Biochemist: What are the target and the starting design?

Structural biologist: The target is a bacterial KTSC domain-containing protein, possibly just one domain of it. The binder is a 125-residue nanobody, numbered sequentially along its chain rather than by an antibody scheme. All structures and outcomes here are computed predictions, not laboratory measurements.

Biochemist: So the target sequence is: MRRKPVKSSVVRSIGYDPESKTMELEFSDGSLYEYYSVPAAIHRRLMEADSIGGFLNRFVVPGYKSRKI

And the nanobody starts as: DVQLVESGGGSVQAGGSLRLSCAASGKSFSIKTAGWFRQAPGKEREGVAAGSSSSGSTYYADSVKGRFTVSLDNAENTVYLQMNSLKPEDTALYYCAAGKDDDFGNLKPHFYNYWGQGTQVTVSS

The two are predicted to dock like this:
């Protein structure tokens, strides 16, 4: 999945596939996680957030299943 | 260069208490988000307790809820873990972790930017 670099101390890059609703996060330690069943609206709000780490903690981590890849 | 230094580990009988401390060392660094993690031999590192100073939120693993308390002291730039009613299963190397600039609190190790070297806690039956 192609990922876009982001400005965050927590996340290096974020990718999203609207067909599978899968979001891929590269964290600052180099680890990769997939998040499943993520609506396009949530991905859009994450990319626009003032604090990507804060948005992830409030809305993504508790709301969607994930897997380290 | 920022370092987190844990202290307060040691050996204790089951049912006992320990208080772990974690302070930033080296250059100026303000702890806003911190977590405690532990790793026993042959196991994956697991989140134990986490907190955020601005939101006041705390998070605990189910296995320690009601026994452990995390607290952040902004004035002393120090994070504490009060561990009560300790069990042999709590034996592990305990790590302090801190976030850099986002206000979050969770038990996910990949969210944390800075890590200490660890302090050993051993609980004998």
């Amino acid at each position: 999945m192609r990922r876009k670099p982001v400005k965050s101390s927590v996340v290096r890059s974020i990718g999203y596939d609207p067909e599978s609703k899968t979001m891929e996060l590269e964290f600052s330690d180099g680890s990769l996680y997939e998040y499943y069943s993520v609506p396009a609206a949530i991905h859009r709000r994450l990319m626009e957030a003032d604090s990507i780490g804060g948005f992830l903690n409030r809305f993504v981590v508790p709301g969607y299943k994930s897997r380290k890849i | 260069d920022v370092q987190l230094v844990e202290s307060g580990g040691g050996s204790v009988q089951a049912g006992g208490s320990l208080r772990l401390s974690c302070a930033a060392s080296g250059k100026s660094f303000s702890i806003k988000t911190a977590g405690w993690f532990r790793q026993a031999p042959g196991k994956e590192r697991e989140g134990v307790a986490a907190g955020s100073s601005s939101s006041g939120s705390t998070y605990y693993a189910d296995s320690v809820k009601g026994r452990f308390t995390v607290s952040l002291d902004n004035a002393e730039n120090t994070v504490y873990l009060q561990m009560n009613s300790l069990k042999p299963e709590d034996t592990a190397l305990y790590y302090c972790a801190a976030g850099k600039d986002d206000d979050f609190g969770n038990l996910k190790p990949h969210f944390y930017n800075y890590w200490g070297q660890g302090t050993q806690v051993t609980v004998s039956s």

How does it sit?

Structural biologist: It docks through its CDR3 loop, which holds every binder residue we discuss, all numbered 100 or above. Binder Lys100, Asp102 and Asn113 gather around the target's Ser9–Val10 loop. Phe104, Gly105 and Asn106 meet Asn57 on a target helix. His110 lies against the target's strand residues Phe27 and Tyr33, and Phe111 nestles among target Val10, Phe27, Leu56 and Val61.

Biochemist: What does D101V do in the opening round?

Structural biologist: The predicted effect is strongly negative. Asp101 only grazes target Ser9, yet with valine the model cannot place the binder reliably. So faint a contact does not explain this, though aspartate may help shape the loop.

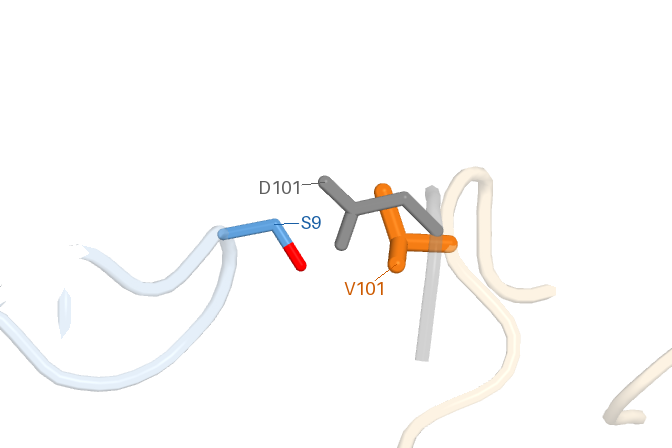
D101V near target Ser9, with the old side chain in gray, the new one in orange and the target in blue. Here and below, any dashes link polar atoms that lie close in one sampled model; the discussion ignores those that don't recur across predictions.

Biochemist: And G105Q?

Structural biologist: Predicted binding is greatly reduced. Gly105 hydrogen-bonds to target Asn57 through its backbone, and with glutamine the docking becomes uncertain. Glutamine has the same backbone groups, so its long polar side chain may be the poor fit.

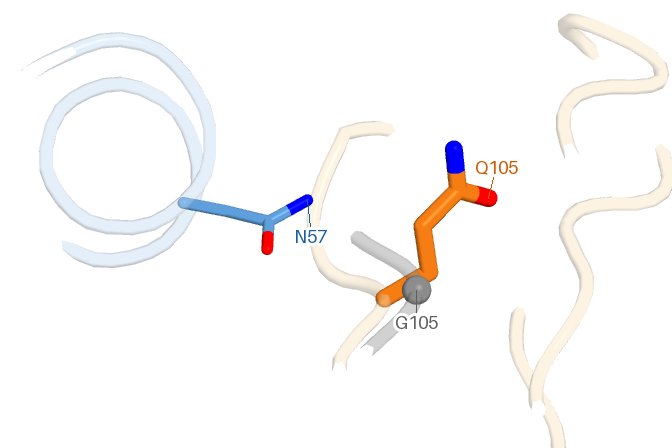
G105Q beside target Asn57.

Biochemist: What about a larger aromatic ring, F111W?

Structural biologist: That is predicted to be very damaging. Phe111 fills the hydrophobic patch of target Val10, Phe27, Leu56 and Val61, while tryptophan yields no dependable complex. Its double ring is probably too bulky there.

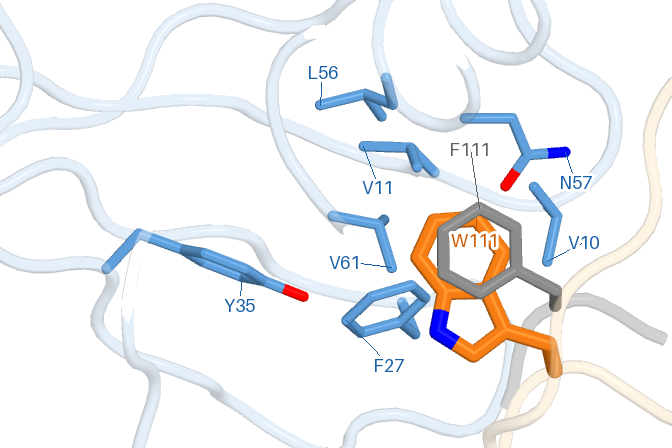
F111W among target Val10, Phe27, Leu56, Asn57 and Val61.

Biochemist: How does the pair K100A/D102E fare?

Structural biologist: It is predicted to improve binding and becomes the working design. Ala100 gives up the lysine's contact with target Ser9. Asp102 rested against target Val10 and Gly53 and hydrogen-bonded to Ser51. Glu102, one carbon longer, bonds to Ser8, Ser9 and Ser51 and to the backbone of Ser9, Val10, Ile52 and Gly53. Binder Lys108 also gains contact with target Val61. Serine hydroxyls and backbone amides suit a carboxylate well, but the mutations arrive together, so neither can take sole credit.

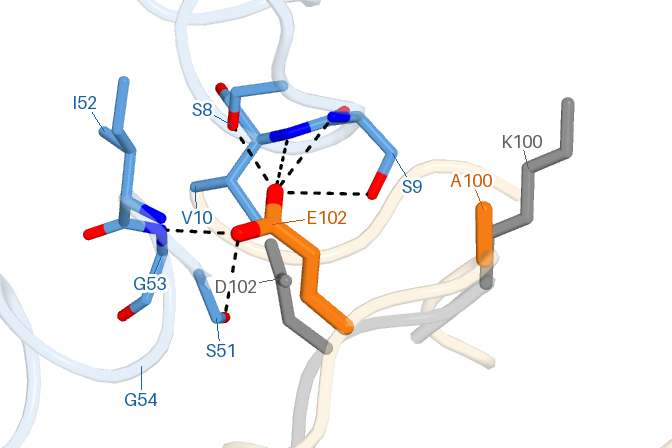
K100A/D102E with target Ser8, Ser9, Val10, Ser51, Ile52 and Gly53.

Biochemist: On that background, what comes of E102D/N113D?

Structural biologist: The pair is expected to reduce affinity sharply. Glu102 had its network, Asn113 had a hydrogen bond to the backbone of target Ser9, and now no convincing arrangement emerges. This round cannot apportion the loss between them.

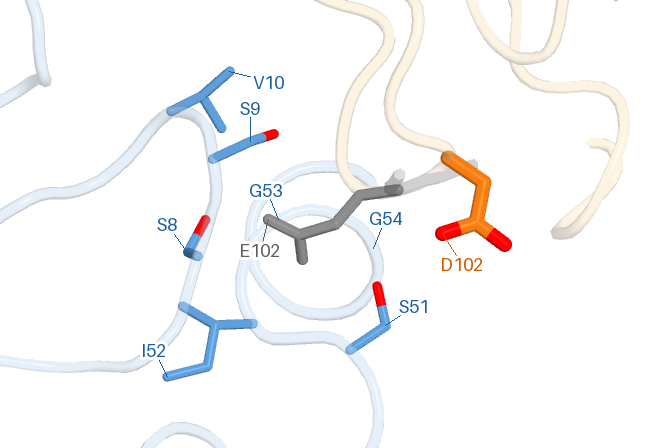
E102D, from the E102D/N113D pair, with target Ser8, Ser9, Val10 and Ser51.

Biochemist: And N113D alone?

Structural biologist: By itself it is predicted to impair binding severely. Asn113 lies against target Ser9 and bonds to its backbone, whereas aspartate leaves the binder's position unresolved. The shapes are similar, so the likely cause is trading a hydrogen-bond donor for a negative charge.

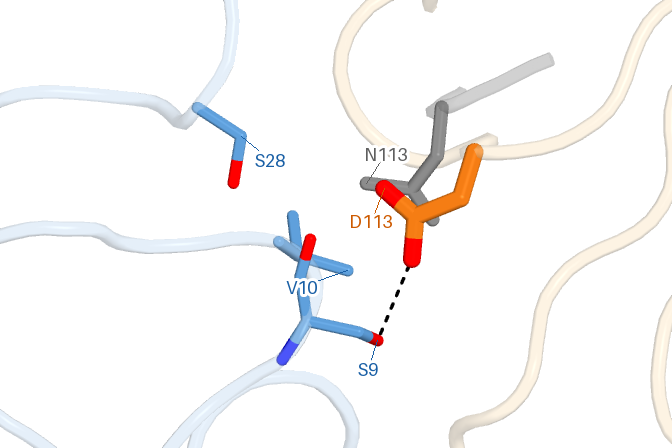
N113D near target Ser9, Val10 and Ser28.

Biochemist: What happens with H110F?

Structural biologist: Predicted binding is much reduced. His110 sits against target Phe27 and Tyr33 and hydrogen-bonds to the tyrosine. With phenylalanine there is no trustworthy docking. It keeps a ring but lacks the nitrogens, which suggests that the polar bond matters.

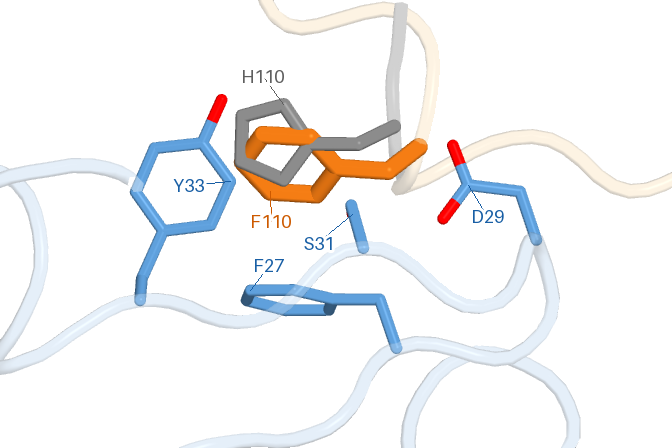
H110F with target Phe27, Asp29, Ser31 and Tyr33.

Biochemist: How about N113Y?

Structural biologist: The predicted effect is heavily negative, and the complex is poorly defined. Tyrosine can donate a hydrogen bond, but its hydroxyl is probably too far out to replace the asparagine's link to the target's Ser9 backbone.

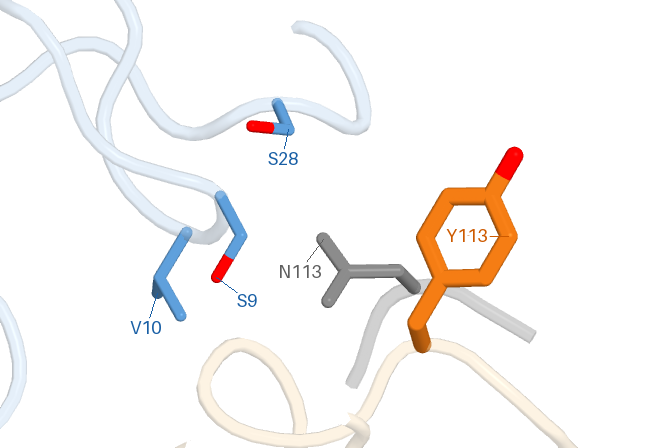
N113Y beside target Ser9, Val10 and Ser28.

Biochemist: What does a neutral amide do in E102N?

Structural biologist: It is expected to reduce affinity greatly. The model finds no reliable replacement for the glutamate's bonds to the target's serines and backbone. Asparagine is both shorter and uncharged, and either difference could contribute.

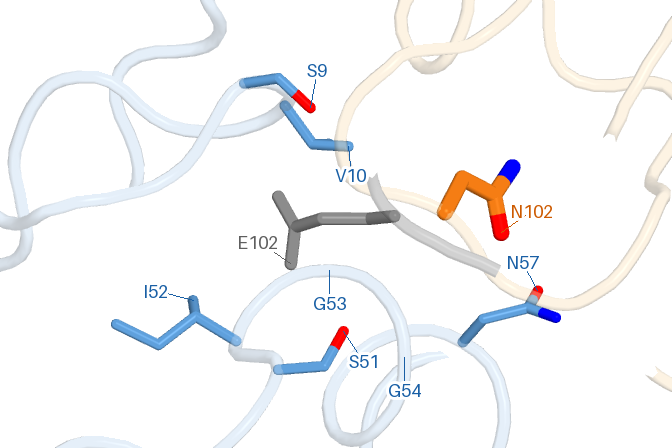
E102N laid onto the earlier design's pose, with target Ser9, Val10, Ser51, Ile52 and Gly53.

Biochemist: And the combination F104Y/K108V?

Structural biologist: It is predicted to be highly damaging. Phe104 lay against target Val10 and Asn57, and Lys108 against Val61, but the variant has no settled placement. The added hydroxyl or the shorter side chain at 108 could be responsible.

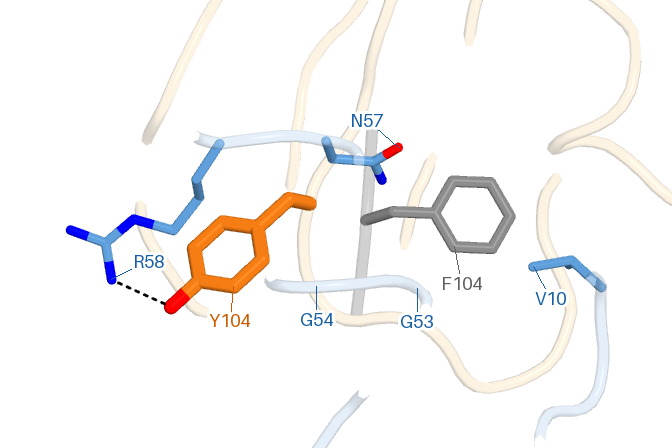
F104Y, from the F104Y/K108V pair, near target Val10, Gly53, Asn57 and Arg58.

Biochemist: What about E102D with no accompanying mutation?

Structural biologist: Predicted binding is reduced. Asp102 still bonds to target Ser8, Ser51 and the Gly53 backbone, but loses the bonds to Ser9, Val10 and Ile52, while binder Asp101 moves against Ser9. With the charge unchanged, this points to the value of glutamate's reach. The working design keeps Glu102.

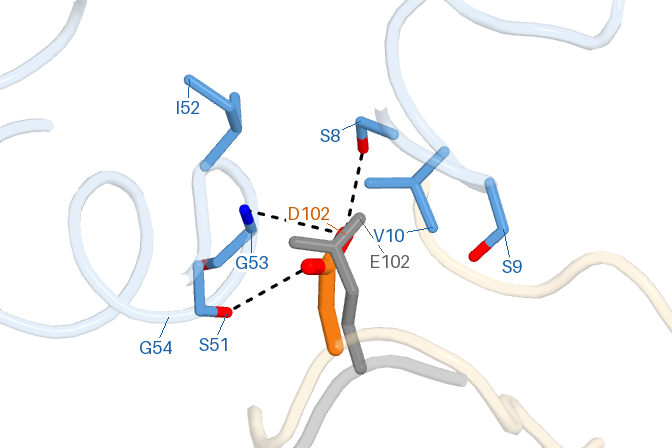
E102D with target Ser8, Ser9, Val10, Ser51, Ile52 and Gly53.

Biochemist: How does N113F turn out?

Structural biologist: It is predicted to impair binding markedly, leaving the docking in doubt. A phenyl ring cannot make the asparagine's hydrogen bond to the target's Ser9 backbone. Together with aspartate and tyrosine, this suggests a need for a compact, neutral donor.

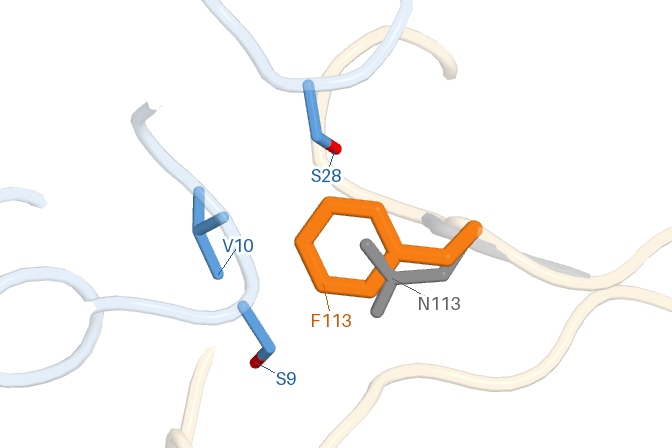
N113F laid onto the earlier design's pose, near target Ser9, Val10 and Ser28.

Biochemist: What does A100G do?

Structural biologist: The predicted effect is positive, and Gly100 joins the working design. Ala100 had no consistent contact with the target, and glycine only brushes Ser9. However, neighboring Asp101 gains a hydrogen bond to that serine. Glycine's backbone freedom may let the loop settle more favorably.

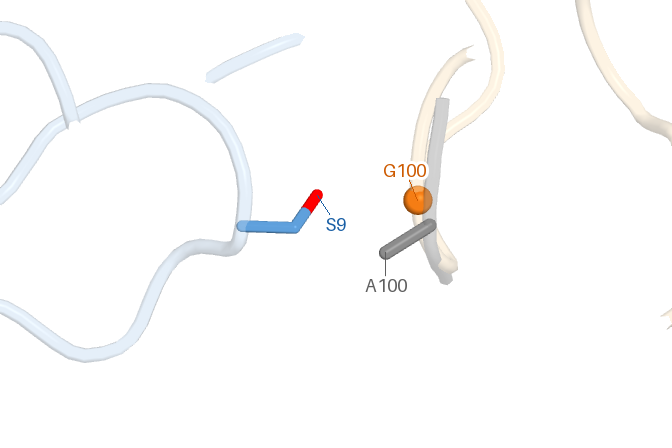
A100G near target Ser9.

Biochemist: And F104M?

Structural biologist: Predicted binding is sharply reduced. Phe104 presents a flat face to target Val10 and Asn57, and methionine gives no credible complex. It is also hydrophobic, but a flexible chain probably cannot reproduce the ring's broad, rigid surface.

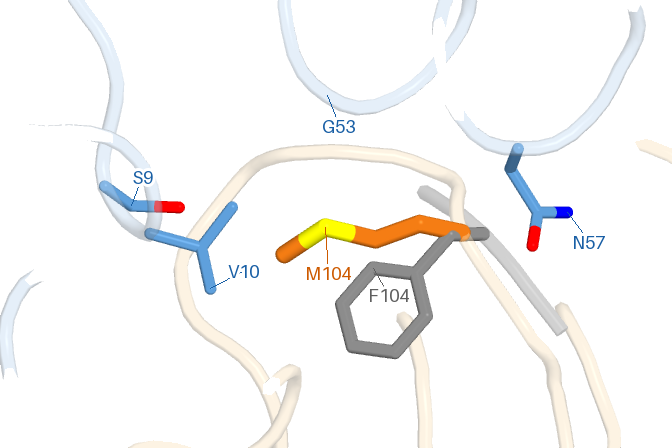
F104M with target Ser9, Val10, Gly53 and Asn57.

Biochemist: What is the outcome for G105P?

Structural biologist: It is predicted to be severely damaging, and the binder's placement becomes unreliable. Gly105 bonds to target Asn57 through its backbone. Proline removes the amide hydrogen and restricts the backbone's shape, either of which could disrupt that bond.

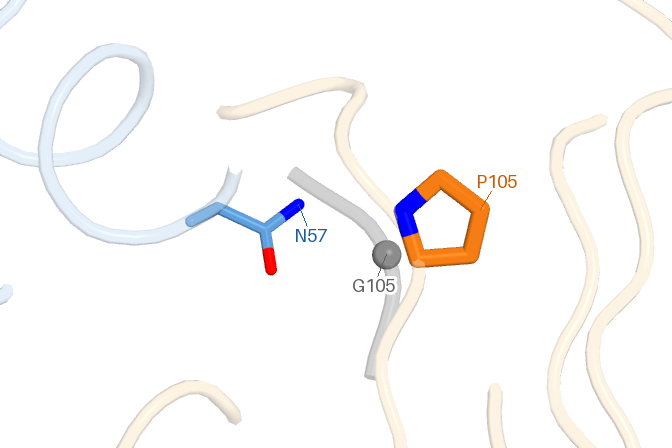
G105P beside target Asn57.

Biochemist: What about F104V/N113W?

Structural biologist: Together they are expected to reduce affinity drastically, with no clear docking. Valine shrinks the surface that met target Val10 and Asn57, and tryptophan replaces the small amide bonded to the Ser9 backbone. Both resemble earlier losses, but their shares cannot be separated.

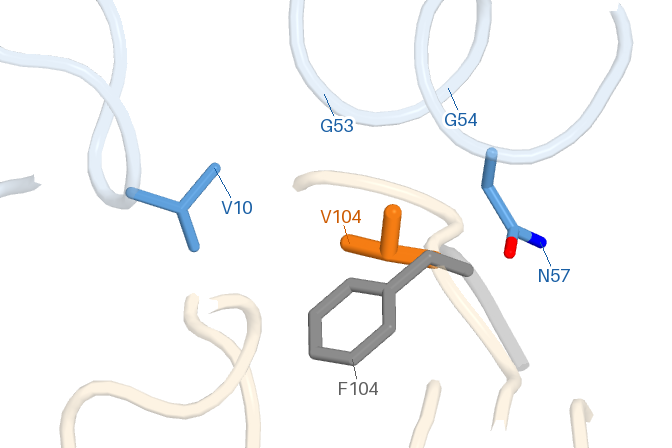
F104V, from the F104V/N113W pair, with target Val10, Gly53, Gly54 and Asn57.

Biochemist: How does G105V fare?

Structural biologist: It is predicted to be advantageous, so the working design takes Val105. Like glycine, it makes the backbone hydrogen bond to target Asn57. No new contact explains the gain. Perhaps a compact, branched side chain steadies the loop, without glutamine's length or proline's missing amide hydrogen.

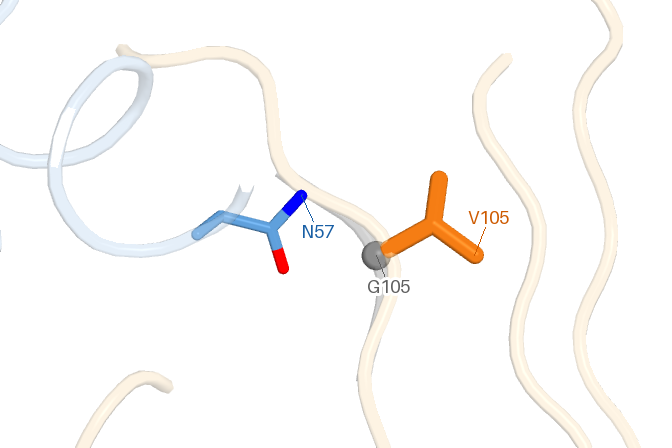
G105V beside target Asn57.

Biochemist: From there, what does E102D/N106T give?

Structural biologist: The predicted effect is strongly negative, and the model cannot settle on a complex. The pair shortens the acid in the target's serine-rich site and replaces Asn106, which hydrogen-bonded to target Asn57. Threonine may not reach that partner, but its effect is not isolated.

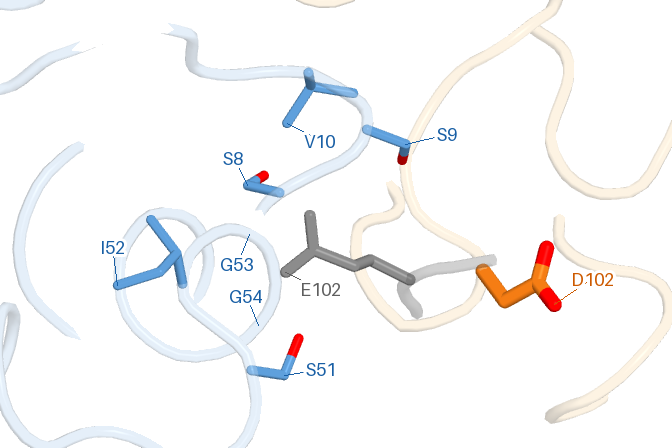
E102D, from the E102D/N106T pair, with target Ser8, Ser9, Val10 and Ser51.

Biochemist: And E102D alone in this working design?

Structural biologist: Predicted binding is greatly reduced. Asp102 keeps much of the network, but loses the bond to the target's Ile52 backbone and the snug fit against Ser8. Binder Asp101 also now bonds to Ser9 through its backbone instead of its side chain. These shifts only partly explain so large a drop, but glutamate is again preferred.

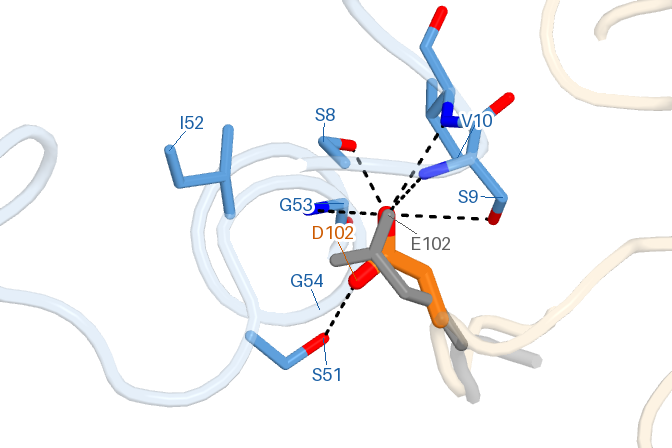
E102D amid target Ser8, Ser9, Val10, Ser51, Ile52 and Gly53.

Biochemist: Which design comes out best overall?

Structural biologist: The one carrying K100G/D102E/G105V. Its predicted binding is much improved over the start, and its interface is modelled with confidence.

Its sequence is: DVQLVESGGGSVQAGGSLRLSCAASGKSFSIKTAGWFRQAPGKEREGVAAGSSSSGSTYYADSVKGRFTVSLDNAENTVYLQMNSLKPEDTALYYCAAGGDEDFVNLKPHFYNYWGQGTQVTVSS

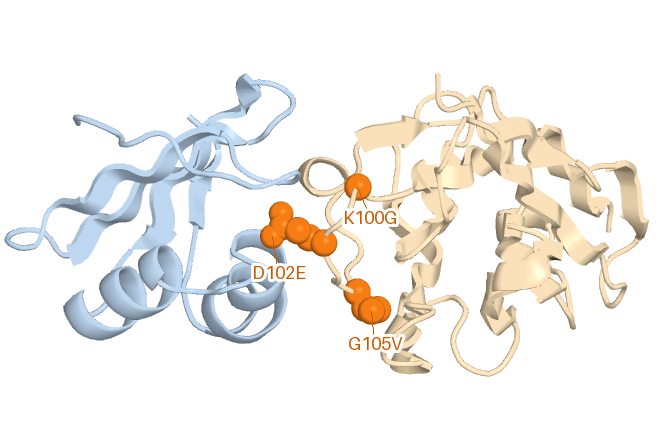
The whole final complex, with the target in pale blue, the binder in pale orange and the side chains that differ from the start as orange spheres.

Biochemist: So what does this target want from a binder?

Structural biologist: The predictions favor glutamate at binder position 102, long enough to link the target's Ser8–Val10 loop with Ser51, Ile52 and Gly53. They favor a flexible glycine at 100, with Asp101 and Asn113 bonding to target Ser9. Around target Asn57, they favor Phe104 for its flat ring and valine at 105 with its backbone bond intact, alongside Asn106, which was never changed alone. His110 offers target Tyr33 a ring that can hydrogen-bond, and Phe111 fits the hydrophobic patch of Val10, Phe27, Leu56 and Val61.

They argue against a shorter side chain at 102, valine at 101, methionine at 104, glutamine or proline at 105, a nonpolar ring at 110, a bigger ring at 111, and an acid or aromatic at 113. Even conservative substitutions can be costly in these models, so length and hydrogen-bonding ability need to match as well as general chemistry.